Reshaping a minibinder against a Microgenomates nucleotidyltransferase

A proline set within a helix marks this site on a nucleotidyltransferase from the Microgenomates group, with nonpolar and acidic side chains around it. The starting design was a helical minibinder of 69 residues.

Target sequence: MTYVDRLTELKKALGRLKEAIPEVQNQLEKDGAIQRFEFVFELVWKTLKDYAEDRGRFDGASPKDAFRVAADLGLIDNPLIWFDFLKNRNEATHLYNEQKAEEIFLQIPDFIVSVENLISKISKA

Starting binder: NEEDDNSPEGKEERKRLLVEIRKLLRRYFKKKGLPPDEIKKEVRKEVRKARTRELAQLRLFIEMLRARQ

Folding the sequences together gives this model.
């Protein structure tokens, strides 16, 4: 899959996540928003992987590798926030812990804006 | 963007948004049933995170918190 195709899917998934955030009223809806966050996160790092591979710049296998290359390419300014998003994605598999689910939910606005900024950077490249 | 966020207007907006976020977070945690000392602790934690964010992140955070009122 080309990074352009993956970027198109990322934009759609981000739109669905943004749509969900102001509508969350209960735990079921919160869990749904977290699942959308996970899906968007997967599309982000895979878009970066495809972008870097297209330029011969990626031989890694992990989201951390993708974020490091993205920083080297000037697509992200602060890779540390992306490592924090990665931590949250990994912890999402433990949603039966209500406190962790709450922490993940409350960071989703930060994540959305960071992805929008990244999409803008990719589009200008 | 960072330039707009650091203008006199952006700095003033940041102050207003952080005041609003504190109020909304107090309501949010109170509605979840936390005791007062835990509300104070959790609000302080989230406001500290918010101080490092862009104005766009603060605005979206407020929208999310208001939806839960």
């Amino acid at each position: 899959m080309t990074y352009v195709d993956r970027l198109t899917e990322l934009k759609k998934a981000l739109g669905r996540l943004k749509e969900a955030i102001p509508e969350v009223q209960n735990q079921l809806e919160k869990d749904g928003a977290i699942q959308r966050f996970e899906f968007v996160f997967e599309l982000v790092w895979k878009t970066l992987k495809d972008y870097a591979e297209d330029r011969g710049r990626f031989d890694g296998a992990s989201p951390k590798d993708a974020f490091r290359v993205a920083a080297d390419l000037g697509l992200i300014d602060n890779p540390l926030i992306w490592f924090d998003f990665l931590k949250n994605r990994n912890e999402a598999t433990h949603l039966y812990n209500e406190q962790k689910a709450e922490e993940i939910f409350l960071q989703i606005p930060d994540f959305i804006v960071s992805v929008e900024n990244l999409i803008s950077k990719i589009s200008k490249a | 963007n960072e330039e707009d966020d650091n203008s006199p207007e952006g700095k003033e907006e940041r102050k207003r948004l952080l005041v609003e976020i504190r109020k909304l977070l107090r309501r949010y945690f109170k509605k979840k049933g936390l005791p007062p000392d835990e509300i104070k602790k959790e609000v302080r934690k989230e406001v500290r995170k918010a101080r490092t964010r862009e104005l766009a992140q603060l605005r979206l955070f407020i929208e999310m918190l208001r939806a839960r009122q």

The binder's fourth helix lay across that proline, target P109, and the nearby I21, F105, L106, I112 and V113. Its second and third helices reached target E102, E103 and L106. All structures and binding outcomes here were estimated by computation, and none was measured. Each mutant was compared with the parent sequence, meaning the best design up to that point.

Mutant 1. Relative to the starting design, Y28R with A67P was predicted to strengthen the association with the target. In the binder's second helix, Y28 had hydrogen-bonded to target E102 and rested against L106. Arginine formed a salt bridge with E102 and lay against F105, though close to the target's positive K30. In the binder's tail, P67 gave up the alanine's contact with target P22, while R68 left F105 and paired with E23. The charge pairs may have helped, but neither change could be credited alone. Both entered the parent sequence.

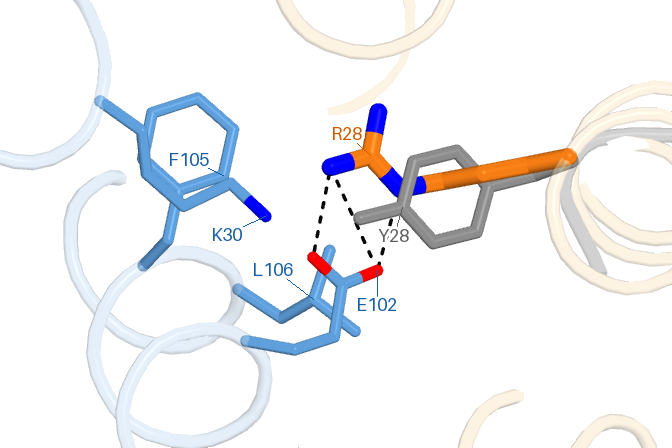
Y28R near target K30, E102, F105 and L106, with the old side chain gray, the new one orange and target residues blue. Here and below, any dashes link polar atoms that lie close in one sampled model; only those that persist from model to model count as bonds in the text.

Mutant 2. With R53Q engineered in, the binder was expected to be a far looser partner. R53, in the loop before the fourth helix, had formed a salt bridge with target D110. Neutral glutamine cannot supply that charge pair, which may be why the mutant could not be placed reliably on the target. R53 stayed.

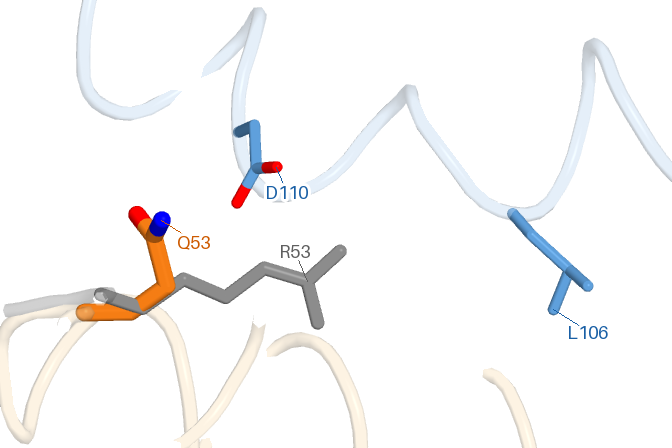
R53Q beside target L106 and D110.

Mutant 3. Q57V was predicted to be highly beneficial for binding. In the fourth helix, glutamine had lain against target D110 and V113. Valine kept both and added P109, while binder E54 regained a hydrogen bond to target N117. A compact nonpolar side chain probably suited the proline and valine surface better than a flexible amide. V57 was carried forward.

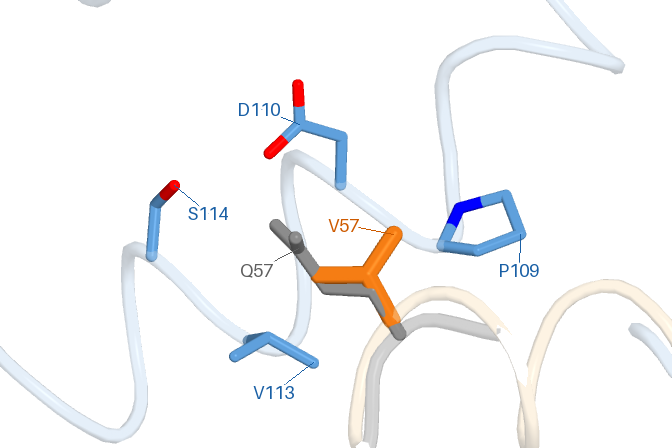
Q57V among target P109, D110, V113 and S114.

Mutant 4. E46Y improved predicted binding. This position in the third helix touched target L106 both before and after, so no new partner accounted for the gain. An aromatic ring plausibly covered the leucine better than a charged glutamate had. Y46 joined the parent sequence.

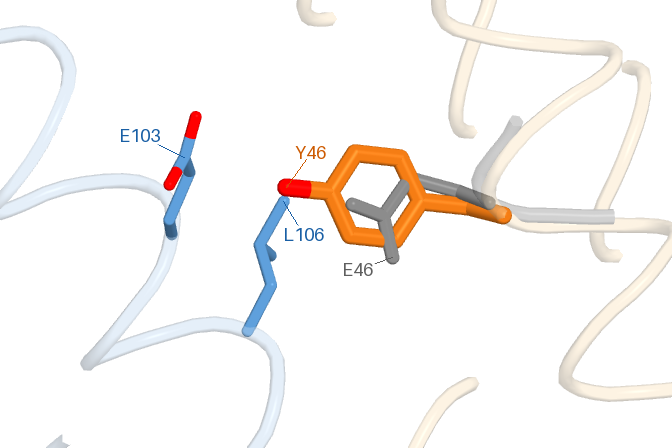
E46Y next to target E103 and L106.

Mutant 5. The computed effect of K45N with L60V was strongly detrimental. In the third helix, asparagine lost the salt bridge from K45 to target E103. In the fourth, L60 had reached target I21, P109 and I112, whereas the shorter valine met only P109. This mutant alone could not separate the two losses, and neither change was kept.

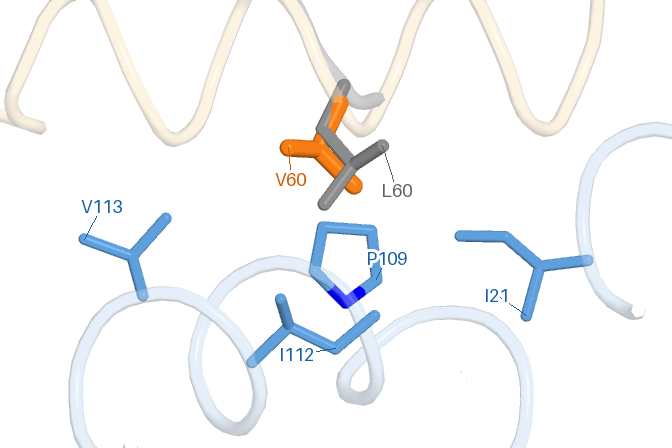
L60V facing target I21, P109, I112 and V113.

Mutant 6. When introduced into the binder, M64F severely impaired modelled binding. From the fourth helix, methionine had nestled among target I21, F105, L106 and P109. Phenylalanine is also nonpolar, but its rigid ring may not have fitted where a flexible chain could. No dependable bound arrangement emerged, and M64 remained.

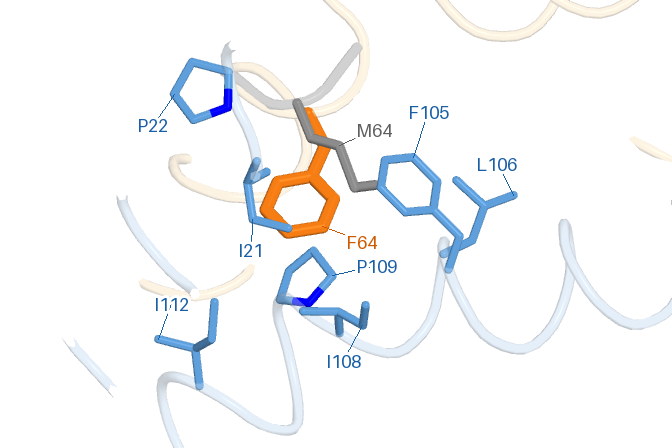
M64F amid target I21, P22, F105, L106, I108, P109 and I112.

Mutant 7. Relative to the parent sequence, L60V alone greatly weakened the predicted association. Valine again touched target P109 but fell short of I21 and I112, and a salt bridge from binder K32 to target E98 did not compensate. Shortening this side chain was thus enough for a loss like that of mutant 5, leaving the cost of K45N unknown. Leucine was retained.

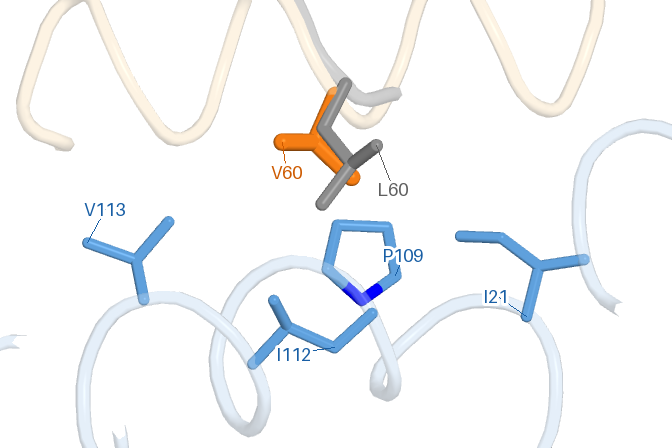
L60V with target I21, P109, I112 and V113.

Mutant 8. Given R53E, the binder was expected to be a looser partner. The loop's salt bridge to target D110 gave way to two negative charges close together. Along with R53Q, this suggested that the position needed a positive charge, though the contacts did not explain why the drop was milder here. The change was discarded.

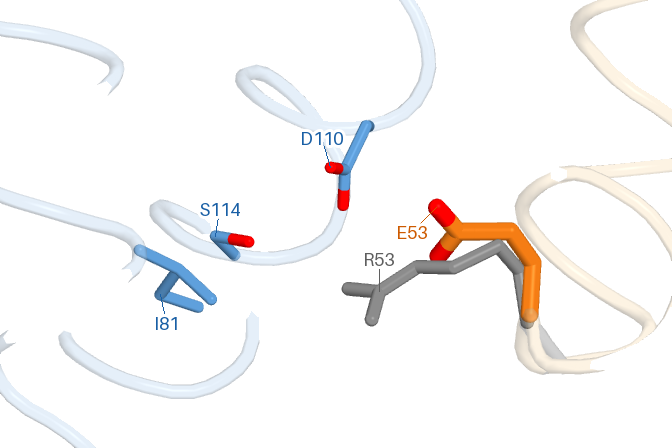
R53E near target I81, D110 and S114.

Mutant 9. Applied together, L60G and R68H were predicted to be very detrimental. Glycine lost target I21 and I112 and only grazed P109, and binder F61 slipped off P109 too. In the tail, R68 had only brushed target E23 and Q25, whereas histidine settled against them and hydrogen-bonded to the backbone of P22. Given the L60V result, the missing leucine was the likelier cause. The parent sequence stood.

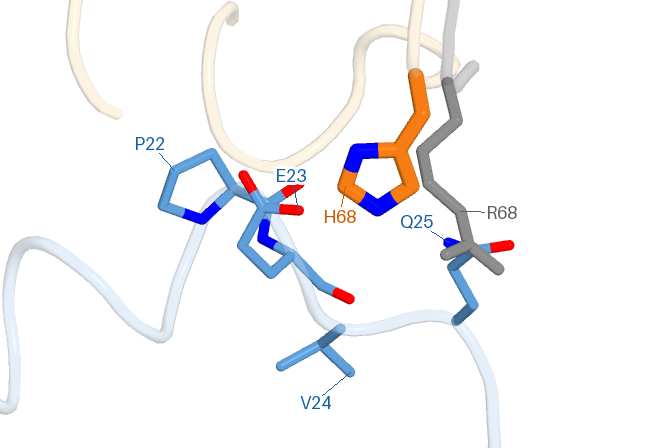
R68H beside target P22, E23, V24 and Q25.

Mutant 10. F61R sharply weakened predicted binding. In the fourth helix, phenylalanine had covered target L106 and P109. Arginine kept P109 and formed a salt bridge with D110, but left L106. Elsewhere, binder Y46 gained a hydrogen bond to the L106 backbone and binder R28 lost target F105. Bringing a charge onto this nonpolar surface may have cost more than the salt bridge repaid. F61 stayed.

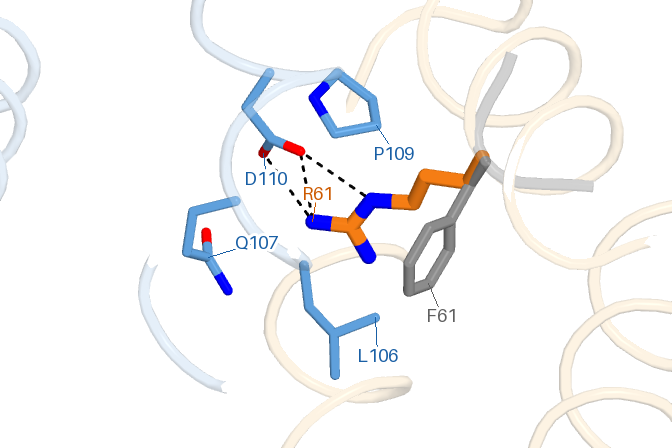
F61R over target L106, Q107, P109 and D110.

Mutant 11. The modelled effect of F29I was strongly unfavorable. F29, in the second helix, had pressed against target L106, and with isoleucine the binder's placement became uncertain. The smaller, branched side chain may have failed to reach the leucine or to support the binder's own fold. It was not adopted.

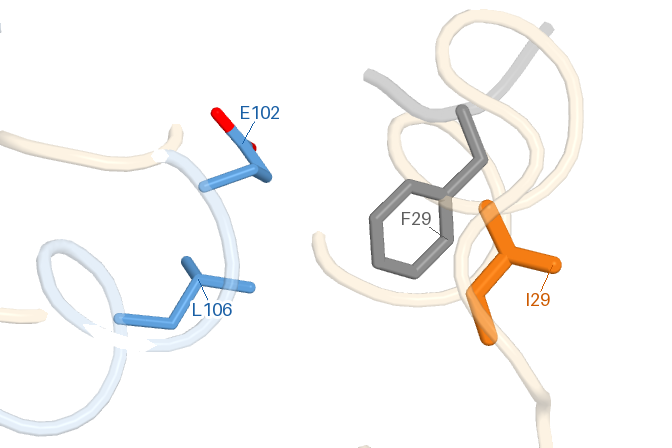
F29I near target E102 and L106.

Mutant 12. Introduced by itself, R68H had essentially no effect on predicted binding. Histidine sat more snugly against target E23 and Q25 than arginine had, but these contacts at the binder's tail seemed to matter little. This pointed to L60G as the source of the loss in mutant 9. The parent sequence kept R68.

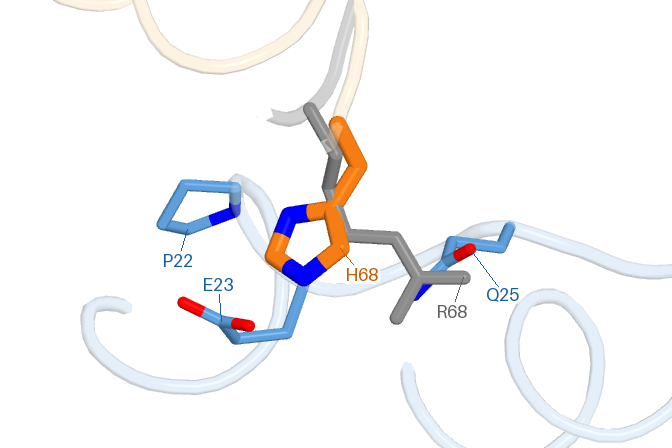
R68H alongside target P22, E23 and Q25.

Mutant 13. Compared with the parent sequence, E54S with M64F greatly weakened the computed association. Loop residue E54 had hydrogen-bonded to target N117, and M64 had occupied the patch around F105 and P109. The mutant had no trustworthy bound structure. Because M64F had done the same alone, the effect of serine could not be judged. Both changes were dropped.

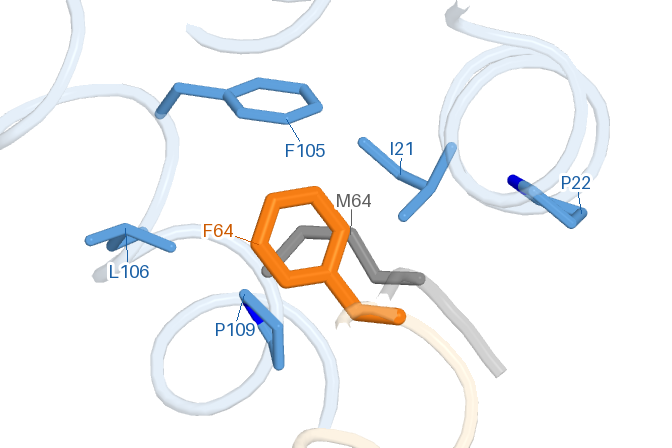
M64F against target I21, P22, F105, L106 and P109.

Mutant 14. With R28K and R53E engineered in, the binder was expected to be a much looser partner. The original arginines had paired with target E102 and D110, respectively, and the mutant could not be positioned with certainty. R53E alone had cost less, hinting that lysine, despite its charge, did not replace arginine's broad, flat tip near E102 and F105. R28K was not tested alone, and neither change was kept.

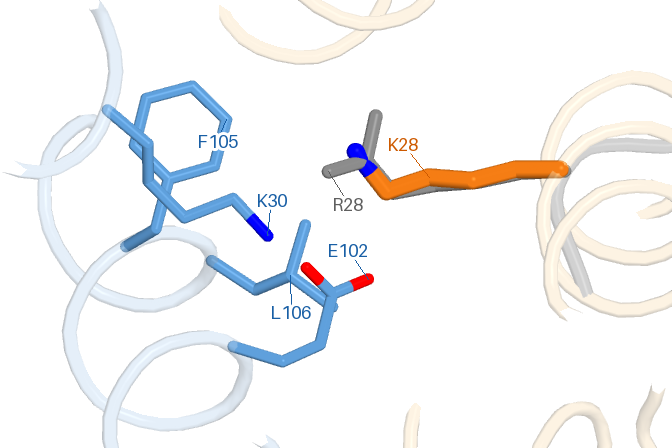
R28K, with the mutant laid onto the earlier design's pose, near target K30, E102, F105 and L106.

Mutant 15. M64K was predicted to be highly detrimental to binding, and no reliable complex was found. Lysine is long and flexible like methionine, but would have put a charge among target I21, F105, L106 and P109. Together with M64F, this suggested a need for both flexibility and nonpolar character. Methionine remained.

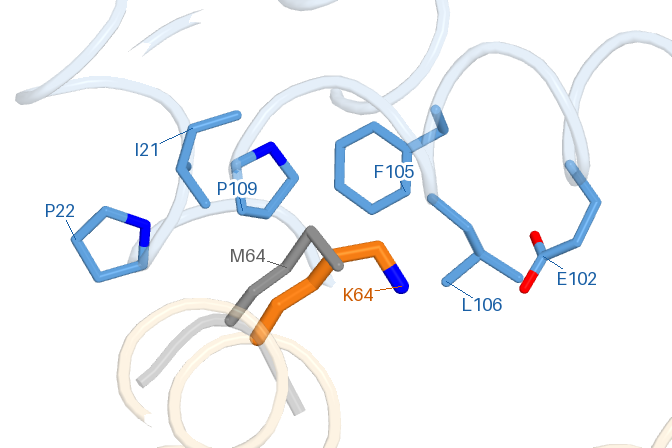
M64K among target I21, P22, E102, F105, L106 and P109.

Mutant 16. R28Y greatly weakened modelled binding. The salt bridge to target E102 and the contact with F105 disappeared, and the binder took a different pose, with tyrosine against target L80. The starting design had accommodated this same tyrosine at the original site, so its effect apparently depended on the changes made since. R28 was retained.

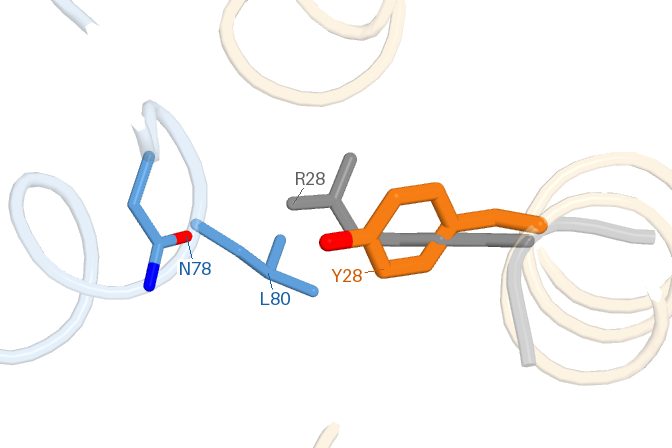
R28Y, with the old binder laid onto the new pose, near target N78 and L80.

Mutant 17. The predicted effect of F61I was about neutral. Isoleucine kept target P109 and let go of L106, with the same shifts at binder Y46 and R28 as in F61R. Since those shared differences were tolerated here, arginine's charge or length was the likelier problem in mutant 10. The parent sequence was left as it was.

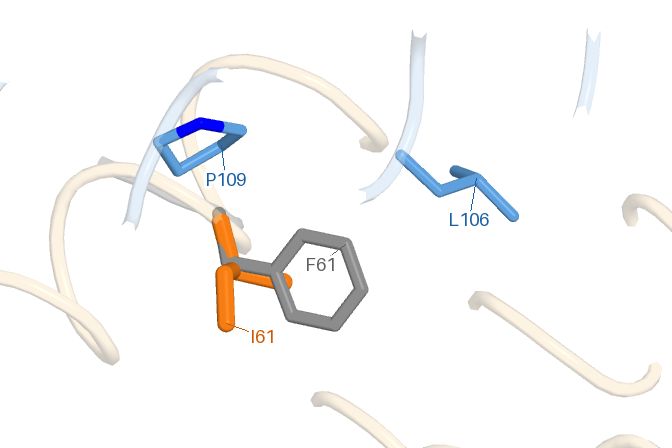
F61I beside target L106 and P109.

The best design overall was mutant 4, which carried Y28R, E46Y, Q57V and A67P. It was predicted to bind far better than the starting design, and its interface was modelled with confidence.

Final binder: NEEDDNSPEGKEERKRLLVEIRKLLRRRFKKKGLPPDEIKKEVRKYVRKARTRELAVLRLFIEMLRPRQ

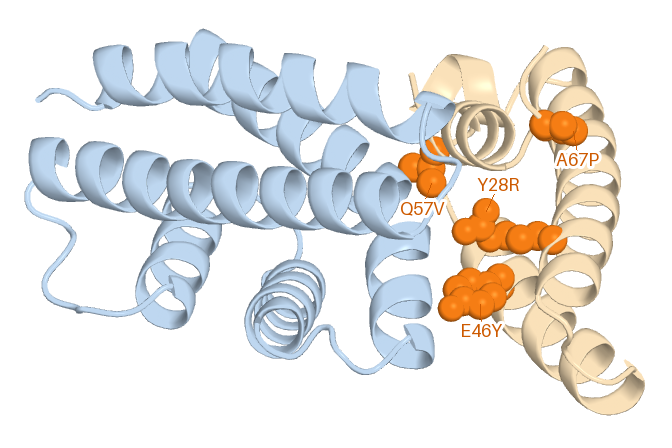
The whole final complex, with the target pale blue, the binder pale orange and side chains that differ from the start as orange spheres.

For this target, the predictions favored well-fitted nonpolar side chains from the binder's fourth helix around target P109. These were a compact valine at 57, a leucine at 60 long enough to reach target I21 and I112, phenylalanine or isoleucine at 61, and a flexible methionine at 64. Aromatic rings at binder positions 29 and 46 were preferred against target L106.

At the edges, they favored binder arginines at 28 and 53, paired with target E102 and D110. Binder K45 and E54 also made polar contacts, but their worth was never isolated, while position 68 accepted arginine or histidine. The changes to avoid were shortening binder L60 or F29, placing a rigid ring at 64, putting a positive charge at 61 or 64, and removing it from 28 or 53.